Target, a LysR family transcriptional regulator from Pseudomonadota (possibly a single domain of it): MFDPRLLRAFVTIFESGSFTAAADKLHLTQSTISQQLARLEESVGHSLIDRTARPLQLTASGEYLIGYAQRILTLQQEAEAVLKDPAGSIPIP

Starting binder, a nanobody (VHH): QVQLVESGGGLVQAEGSLRLSCLVSGDLGSGYVLGWYRQAPGKQREFVARIFDTGITQYADSVRGRFTISKDNSKKTLYLQMGSLQPEDTAVYYCRLLSGRAYWGQGTQVTVSS

Predicted starting complex, target first:
Amino acid sequence: MFDPRLLRAFVTIFESGSFTAAADKLHLTQSTISQQLARLEESVGHSLIDRTARPLQLTASGEYLIGYAQRILTLQQEAEAVLKDPAGSIPIP
Amino acid sequence: QVQLVESGGGLVQAEGSLRLSCLVSGDLGSGYVLGWYRQAPGKQREFVARIFDTGITQYADSVRGRFTISKDNSKKTLYLQMGSLQPEDTAVYYCRLLSGRAYWGQGTQVTVSS
């Protein structure tokens, strides 16, 4: 359900205010980022972004998810940074 | 539990300024979006501005260049500096928090006279 790539697409579209700006930021095509959002929406069973508004608005479900999405992505980045720190890395058995 | 309390509304003449505040009770943590919405009589509630925990801001086109959203993390307070106010800015202004759950404040009335 919560594939980090799909969550990143969702968060980046909303923060950037447009699909085009989000696509540029993520180095993806507009078609690809639109498909990633569509996959997330299908997986959760709800529309998340109201595409008719400028700047883009969240649907009710999108408002529910955005805070969790940001936290999940932040935790992933923090965990990856710890594992990549050569001075502080804990060996993985 | 999170509560939002708006203040700073009032009556102001056209071209005037007001600053709205929203005090957030509770811990915000990370991964949040704070914002302002407004509702004029007989109209649907509409987006005005939002600020992400990262500091990124967005504005409705109708207020861009006239309003400034900001936050003070140490005071747990969201602000909306409103300048060049016009009668069409008359509305009840609501604070909103998105942080896993969605919260609304009670609203504060802004009235702009011609």
């Amino acid at each position: 359900m919560f594939d980090p790539r799909l969550l990143r697409a969702f968060v980046t579209i909303f923060e950037s205010g447009s699909f085009t700006a989000a696509a540029d930021k993520l180095h993806l095509t507009q078609s690809t980022i639109s498909q990633q959002l569509a996959r997330l929406e299908e997986s959760v069973g709800h529309s998340l972004i109201d595409r008719t508004a400028r700047p883009l608005q969240l649907t009710a479900s999108g408002e529910y998810l955005i805070g969790y999405a940001q936290r999940i992505l932040t935790l992933q980045q923090e965990a990856e940074a710890v594992l990549k720190d050569p001075a502080g890395s804990i060996p993985i058995p | 539990q999170v509560q939002l309390v708006e203040s700073g509304g009032g009556l102001v003449q056209a071209e005037g300024s007001l600053r709205l505040s929203c005090l957030v009770s509770g811990d915000l943590g990370s991964g949040y979006v704070l914002g302002w919405y407004r509702q004029a009589p007989g109209k649907q509630r509409e987006f005005v501005a939002r600020i992400f925990d990262t500091g990124i801001t967005q504005y409705a086109d109708s207020v861009r260049g006239r309003f400034t959203i900001s936050k003070d993390n140490s005071k747990k307070t969201l602000y909306l500096q409103m300048g060049s106010l016009q009668p069409e800015d008359t509305a009840v202004y609501y604070c909103r928090l998105l942080s896993g759950r969605a919260y609304w404040g009670q609203g504060t009335q802004v009235t702009v006279s011609s």

The target site comprised the helical residues F14 to S16, E63, Y64, I66 to Y68, Q70 and R71, together with the loop residues G17 and P55 to L58. Initially, the binder's CDR2 covered target F14 and E15 and reached Q57, while framework F47 rested on target P55 and Q57. CDR3 met target E63, I66 and R71, and CDR1 also hydrogen-bonded to that arginine.

All structures and binding outcomes here were predicted, and none was measured. Numbering is sequential along each chain and follows no antibody scheme. Every mutation was made in the binder, on the best design so far (the incumbent).

## Mutant 1: L98V

The L98V mutant was predicted to engage the target far less strongly than the incumbent. In CDR3, L98 had lain against target E63 and I66, whereas the mutant could not be placed reliably. Valine is hydrophobic but shorter and β-branched, so it may have fallen short of this surface.

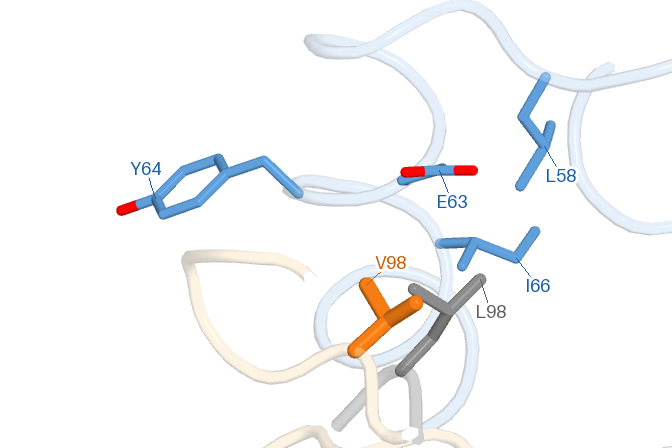
L98V near target L58, E63, Y64 and I66, with the old side chain gray, the new one orange and target residues blue, as in all close-ups. Dashes in these pictures mark polar contacts in a single prediction; the discussion ignores those that don't recur across predictions.

## Mutant 2: L98R

After L98R, the binder was expected to bind much more loosely, and no credible binding mode emerged. Arginine could in principle pair with target E63, but binder R96 already did so. A long, charged side chain was probably a poor substitute for leucine beside the nonpolar target I66.

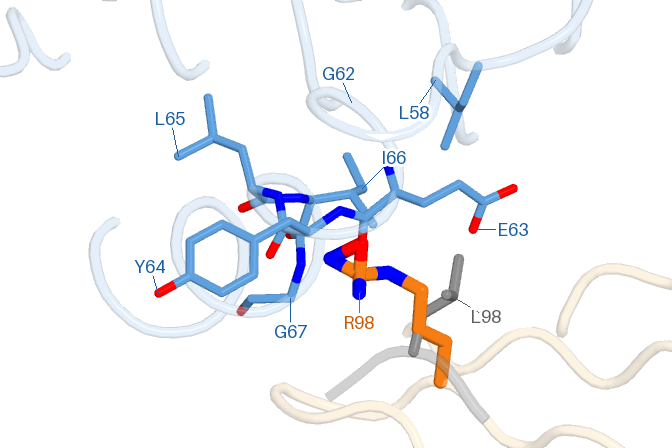
L98R beside target L58 and G62 to G67.

## Mutant 3: L98H

The binder carrying L98H was a far weaker predicted hit than the incumbent, and its position on the target was uncertain. A flat, polar imidazole apparently could not reproduce the leucine's fit against target E63 and I66. The three substitutions together suggested a need for both the shape and the hydrophobicity of leucine.

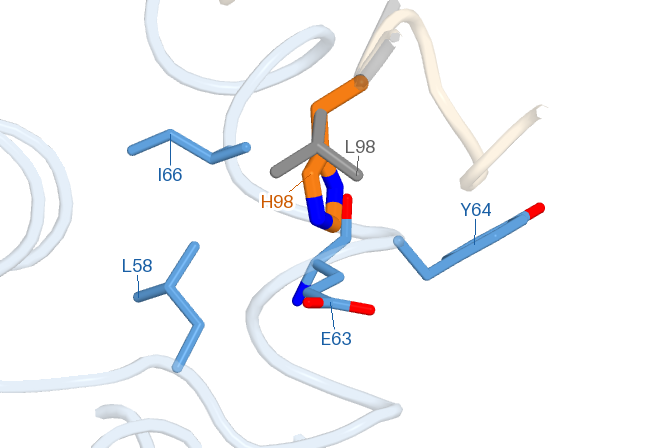
L98H, overlaid on the earlier design's pose, near target L58, E63, Y64 and I66.

## Mutant 4: G100L

Once G100L was made, the modelled interaction was strengthened, and this mutant became the incumbent. G100 in CDR3 had only grazed target Y64, G67, Y68 and R71; leucine settled against Y68, plausibly burying nonpolar surface that glycine had left uncovered. Elsewhere, binder Y32 gained a backbone hydrogen bond to target Q70, and binder S99 lost its backbone bond to target R71.

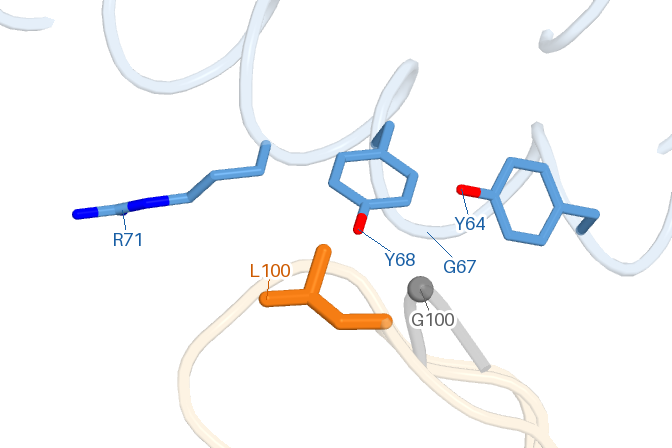
G100L among target Y64, G67, Y68 and R71.

## Mutant 5: F52Y

When F52Y was introduced, predicted binding was greatly weakened. The CDR2 phenylalanine had nestled against target F14 and E15, but the tyrosine mutant had no dependable pose. Since the two residues differ only by a hydroxyl, that group may have lacked either room or a hydrogen-bonding partner.

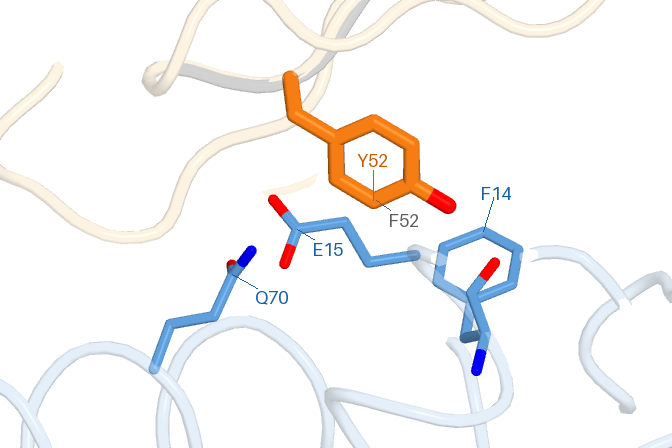
F52Y, overlaid on the earlier design's pose, near target F14, E15 and Q70.

## Mutant 6: R50Q+Q58Y

With R50Q+Q58Y applied, computed binding was sharply reduced, and no convincing complex formed. Both positions lay in CDR2. R50 had leaned on target F14 and hydrogen-bonded to target Q57 and the L56 backbone, while Q58 had bonded to the backbone of target F14 and E15. The shorter glutamine or the bulkier tyrosine could each have disrupted this network.

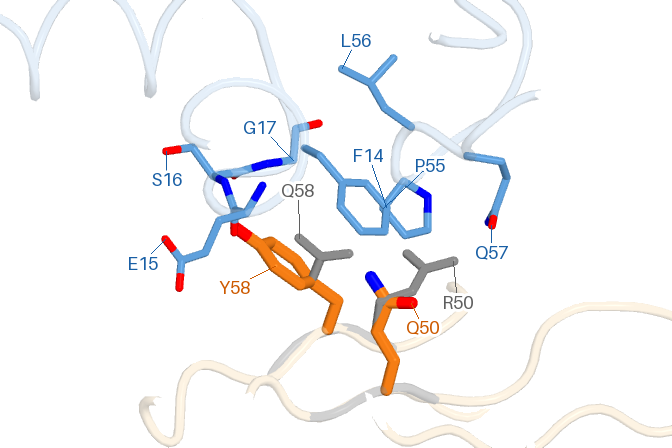
R50Q+Q58Y, overlaid on the earlier design's pose, near target F14 to G17 and P55 to Q57.

## Mutant 7: R50K+D53G

The R50K+D53G mutant was predicted to engage the target much less strongly than the incumbent and could not be docked with confidence. Lysine retained the charge but lacked the flat guanidinium suited to bridging target F14, L56 and Q57. D53, also in CDR2, had only brushed target Q70, yet glycine might have loosened the loop, so neither mutation could be singled out.

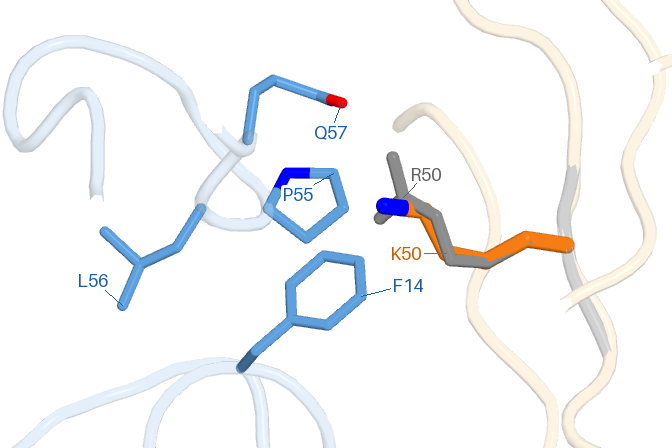
R50K, overlaid on the earlier design's pose, near target F14 and P55 to Q57.

## Mutant 8: L100F

After L100F, the binder was expected to bind more loosely. Phenylalanine kept the leucine's contact with target Y68 and extended to R71, so the contacts alone did not explain the decline. A rigid ring may have suited this helix surface less well than a branched aliphatic group.

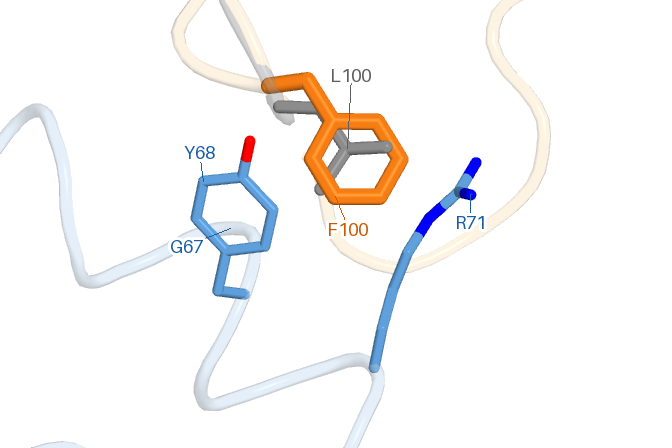
L100F beside target G67, Y68 and R71.

## Mutant 9: G31I+Q58H

The binder carrying G31I+Q58H was a predicted hit comparable to the incumbent, which was retained. In CDR1, G31 had skimmed target G67 and Q70; isoleucine pressed against Q70 and R71 and formed a backbone hydrogen bond to R71. H58 kept the bond to the target E15 backbone and rested against that residue, but gave up the bond to F14. Binder Y32 also lost its bond to target Q70, and binder L98 its contact with target I66, so gains and losses may have cancelled.

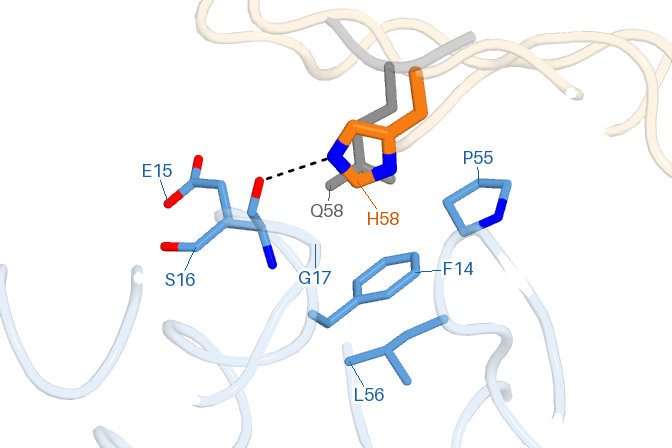
Q58H near target F14 to G17, P55 and L56.

## Mutant 10: L98H

Once L98H was made, now in the G100L background, the modelled interaction was severely undermined. As before, replacing the leucine that met target E63 and I66 left no trustworthy pose. The added leucine at position 100 evidently could not compensate.

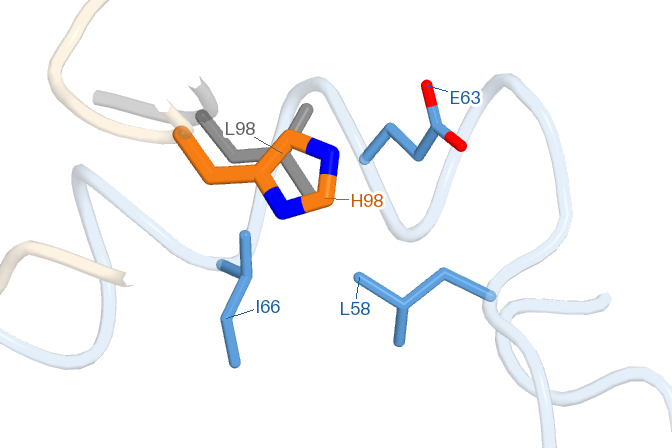
L98H near target L58, E63 and I66.

## Mutant 11: L100Y

When L100Y was introduced, predicted binding was weakened. Like the leucine, tyrosine lay against target Y68, and it also touched and hydrogen-bonded to R71. Both aromatic replacements had thus added contacts yet fared worse, hinting that side-chain shape mattered more here than an extra polar bond.

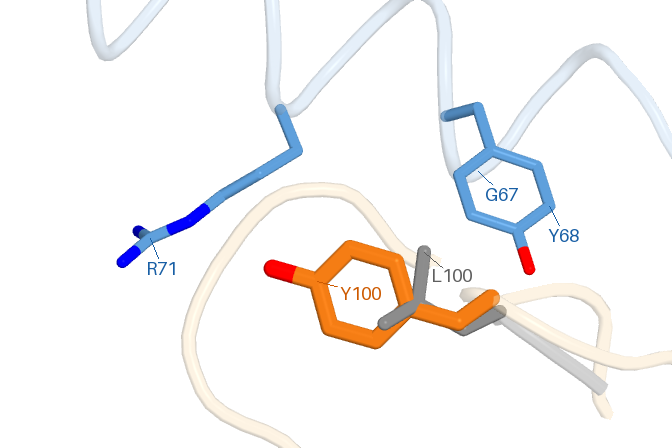
L100Y beside target G67, Y68 and R71.

## Mutant 12: V33A+R50M

With V33A+R50M applied, computed binding was greatly reduced, and the binder's placement was unresolved. V33 in CDR1 had made only glancing contact with target F14 and Q70. Methionine might still cover F14 but could not donate the arginine's hydrogen bonds to target L56 and Q57. Every R50 replacement had fared badly, which implicated the arginine, although each came with a second mutation.

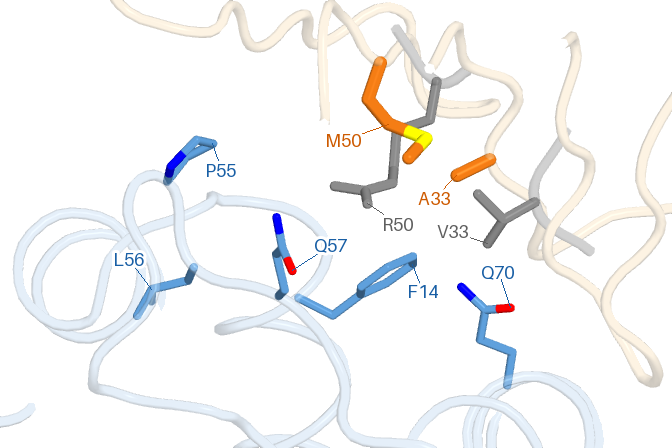
V33A+R50M near target F14, P55 to Q57 and Q70.

## Mutant 13: Q58H+A102L

The Q58H+A102L mutant was predicted to engage the target more strongly than the incumbent and replaced it, carrying both mutations forward alongside G100L. A102 in CDR3 had made no lasting contact, whereas leucine reached target E63 and Y64. H58 again exchanged the bond to the target F14 backbone for packing against E15, while still bonding to the E15 backbone. The added CDR3 surface was a plausible source of the gain, but neither mutation was tested alone.

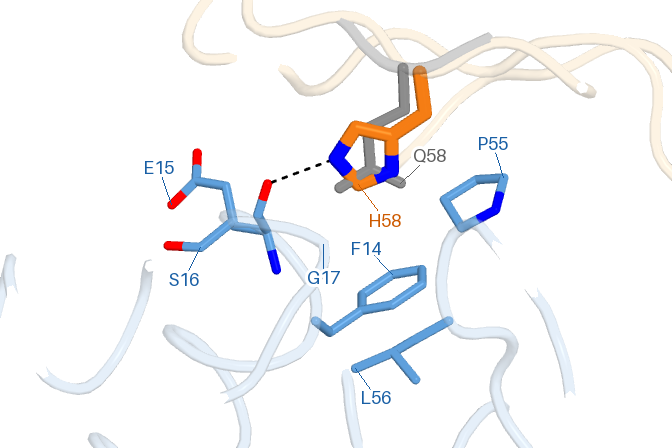
Q58H beside target F14 to G17, P55 and L56.

## Mutant 14: L28P+I56T

After L28P+I56T, the binder was expected to bind about as before, and neither mutation was kept. Position 28 in CDR1 hydrogen-bonded to target R71 through its backbone, and proline preserved that bond. In CDR2, threonine maintained the isoleucine's packing against target E15 and added a hydrogen bond to it, perhaps only offsetting the loss of nonpolar bulk.

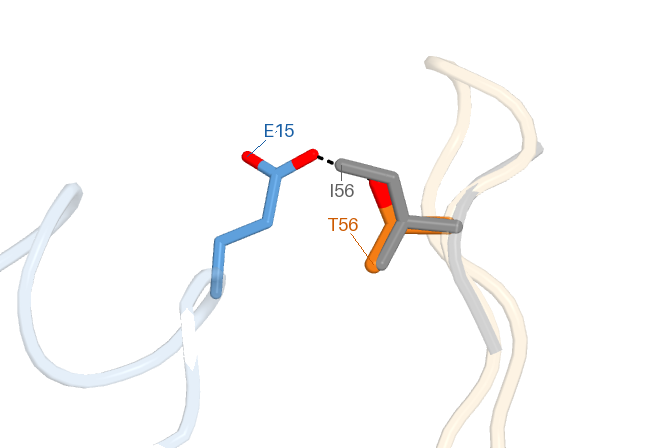
I56T next to target E15.

## Mutant 15: Y32P

The binder carrying Y32P was a far weaker predicted hit than the incumbent. Y32 had only lightly touched target Q70, and proline made no persistent contact. However, the binder shifted on the target, and its L98 lost contact with target I66. Proline restricts the backbone and removes its amide hydrogen, so it may have distorted CDR1.

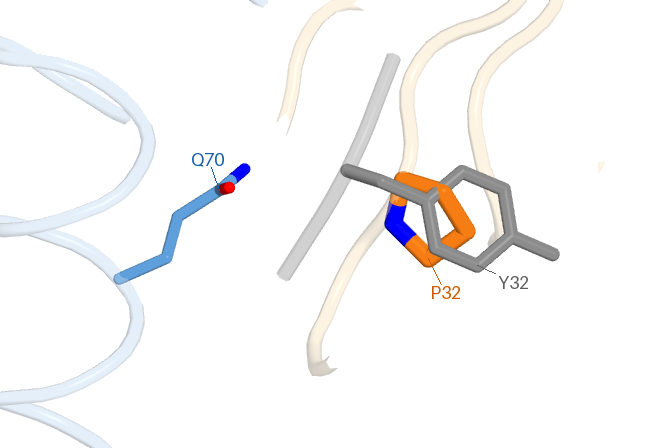
Y32P near target Q70.

## Mutant 16: G31V+V33L

Once G31V+V33L was made, the modelled interaction was strongly undermined. G31 had grazed target G67, Q70 and R71, but valine held no stable contact. Position 33 went from brushing target F14 and Q70 to resting on F14, and binder Y32 newly met F14 and E15, hydrogen-bonding to the latter. Meanwhile, binder T54 lost its hydrogen bond to target E15, binder I56 its packing there, and binder L98 its contact with target E63. The bulkier CDR1 seemed to gain contacts at the expense of more valuable ones.

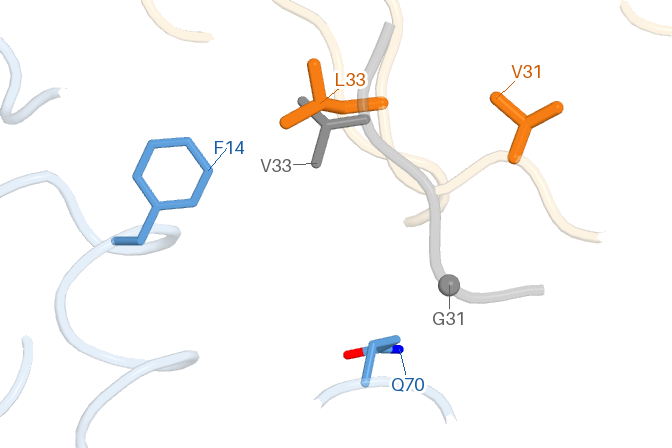
G31V+V33L near target F14 and Q70.

## Mutant 17: L102P

When L102P was introduced, predicted binding was weakened. Leucine had spanned target E63 and Y64, whereas proline touched only Y64. A new backbone-to-backbone hydrogen bond between binder S99 and target G67 did not make up the difference. Proline's shorter reach or its constraint on CDR3 could have been responsible.

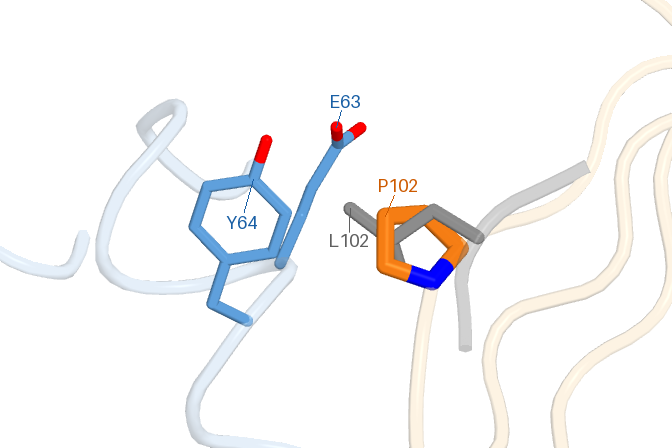
L102P beside target E63 and Y64.

## Final design and target preferences

The best design overall was mutant 13, which differed from the start by Q58H+G100L+A102L. It was predicted to bind far better than the starting nanobody, with moderate confidence in the modelled interface.

Final sequence: QVQLVESGGGLVQAEGSLRLSCLVSGDLGSGYVLGWYRQAPGKQREFVARIFDTGITHYADSVRGRFTISKDNSKKTLYLQMGSLQPEDTAVYYCRLLSLRLYWGQGTQVTVSS

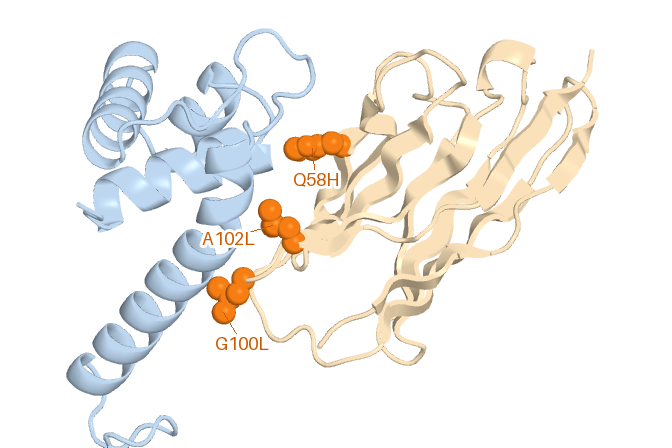
The final complex, with the target pale blue, the binder pale orange and the side chains that differ from the start as orange spheres.

Along the target helix from E63 to R71, the predictions favored leucines in CDR3: at binder position 98 against E63 and I66, at 100 against Y68 and R71, and at 102 against E63 and Y64. These were flanked by the salt bridge from binder R96 to target E63 and by backbone hydrogen bonds from binder L28 and S30 to target R71.

Around target F14, E15 and P55 to Q57, they favored phenylalanine at binder position 52 and, less certainly, arginine at 50. Position 58 appeared to accept glutamine or histidine as a donor to the target backbone, and position 56 isoleucine or threonine. Binder F47 and T54 completed this patch but, like R96 and S30, were never varied.

The predictions disfavored valine, arginine or histidine at binder position 98, aromatic rings at 100, tyrosine at 52, proline at 32 or 102, and the combined enlargement of 31 and 33. Gains came with mutants that placed a leucine where a small CDR3 residue had made little contact, whereas extra hydrogen bonds were no reliable sign of tighter predicted binding.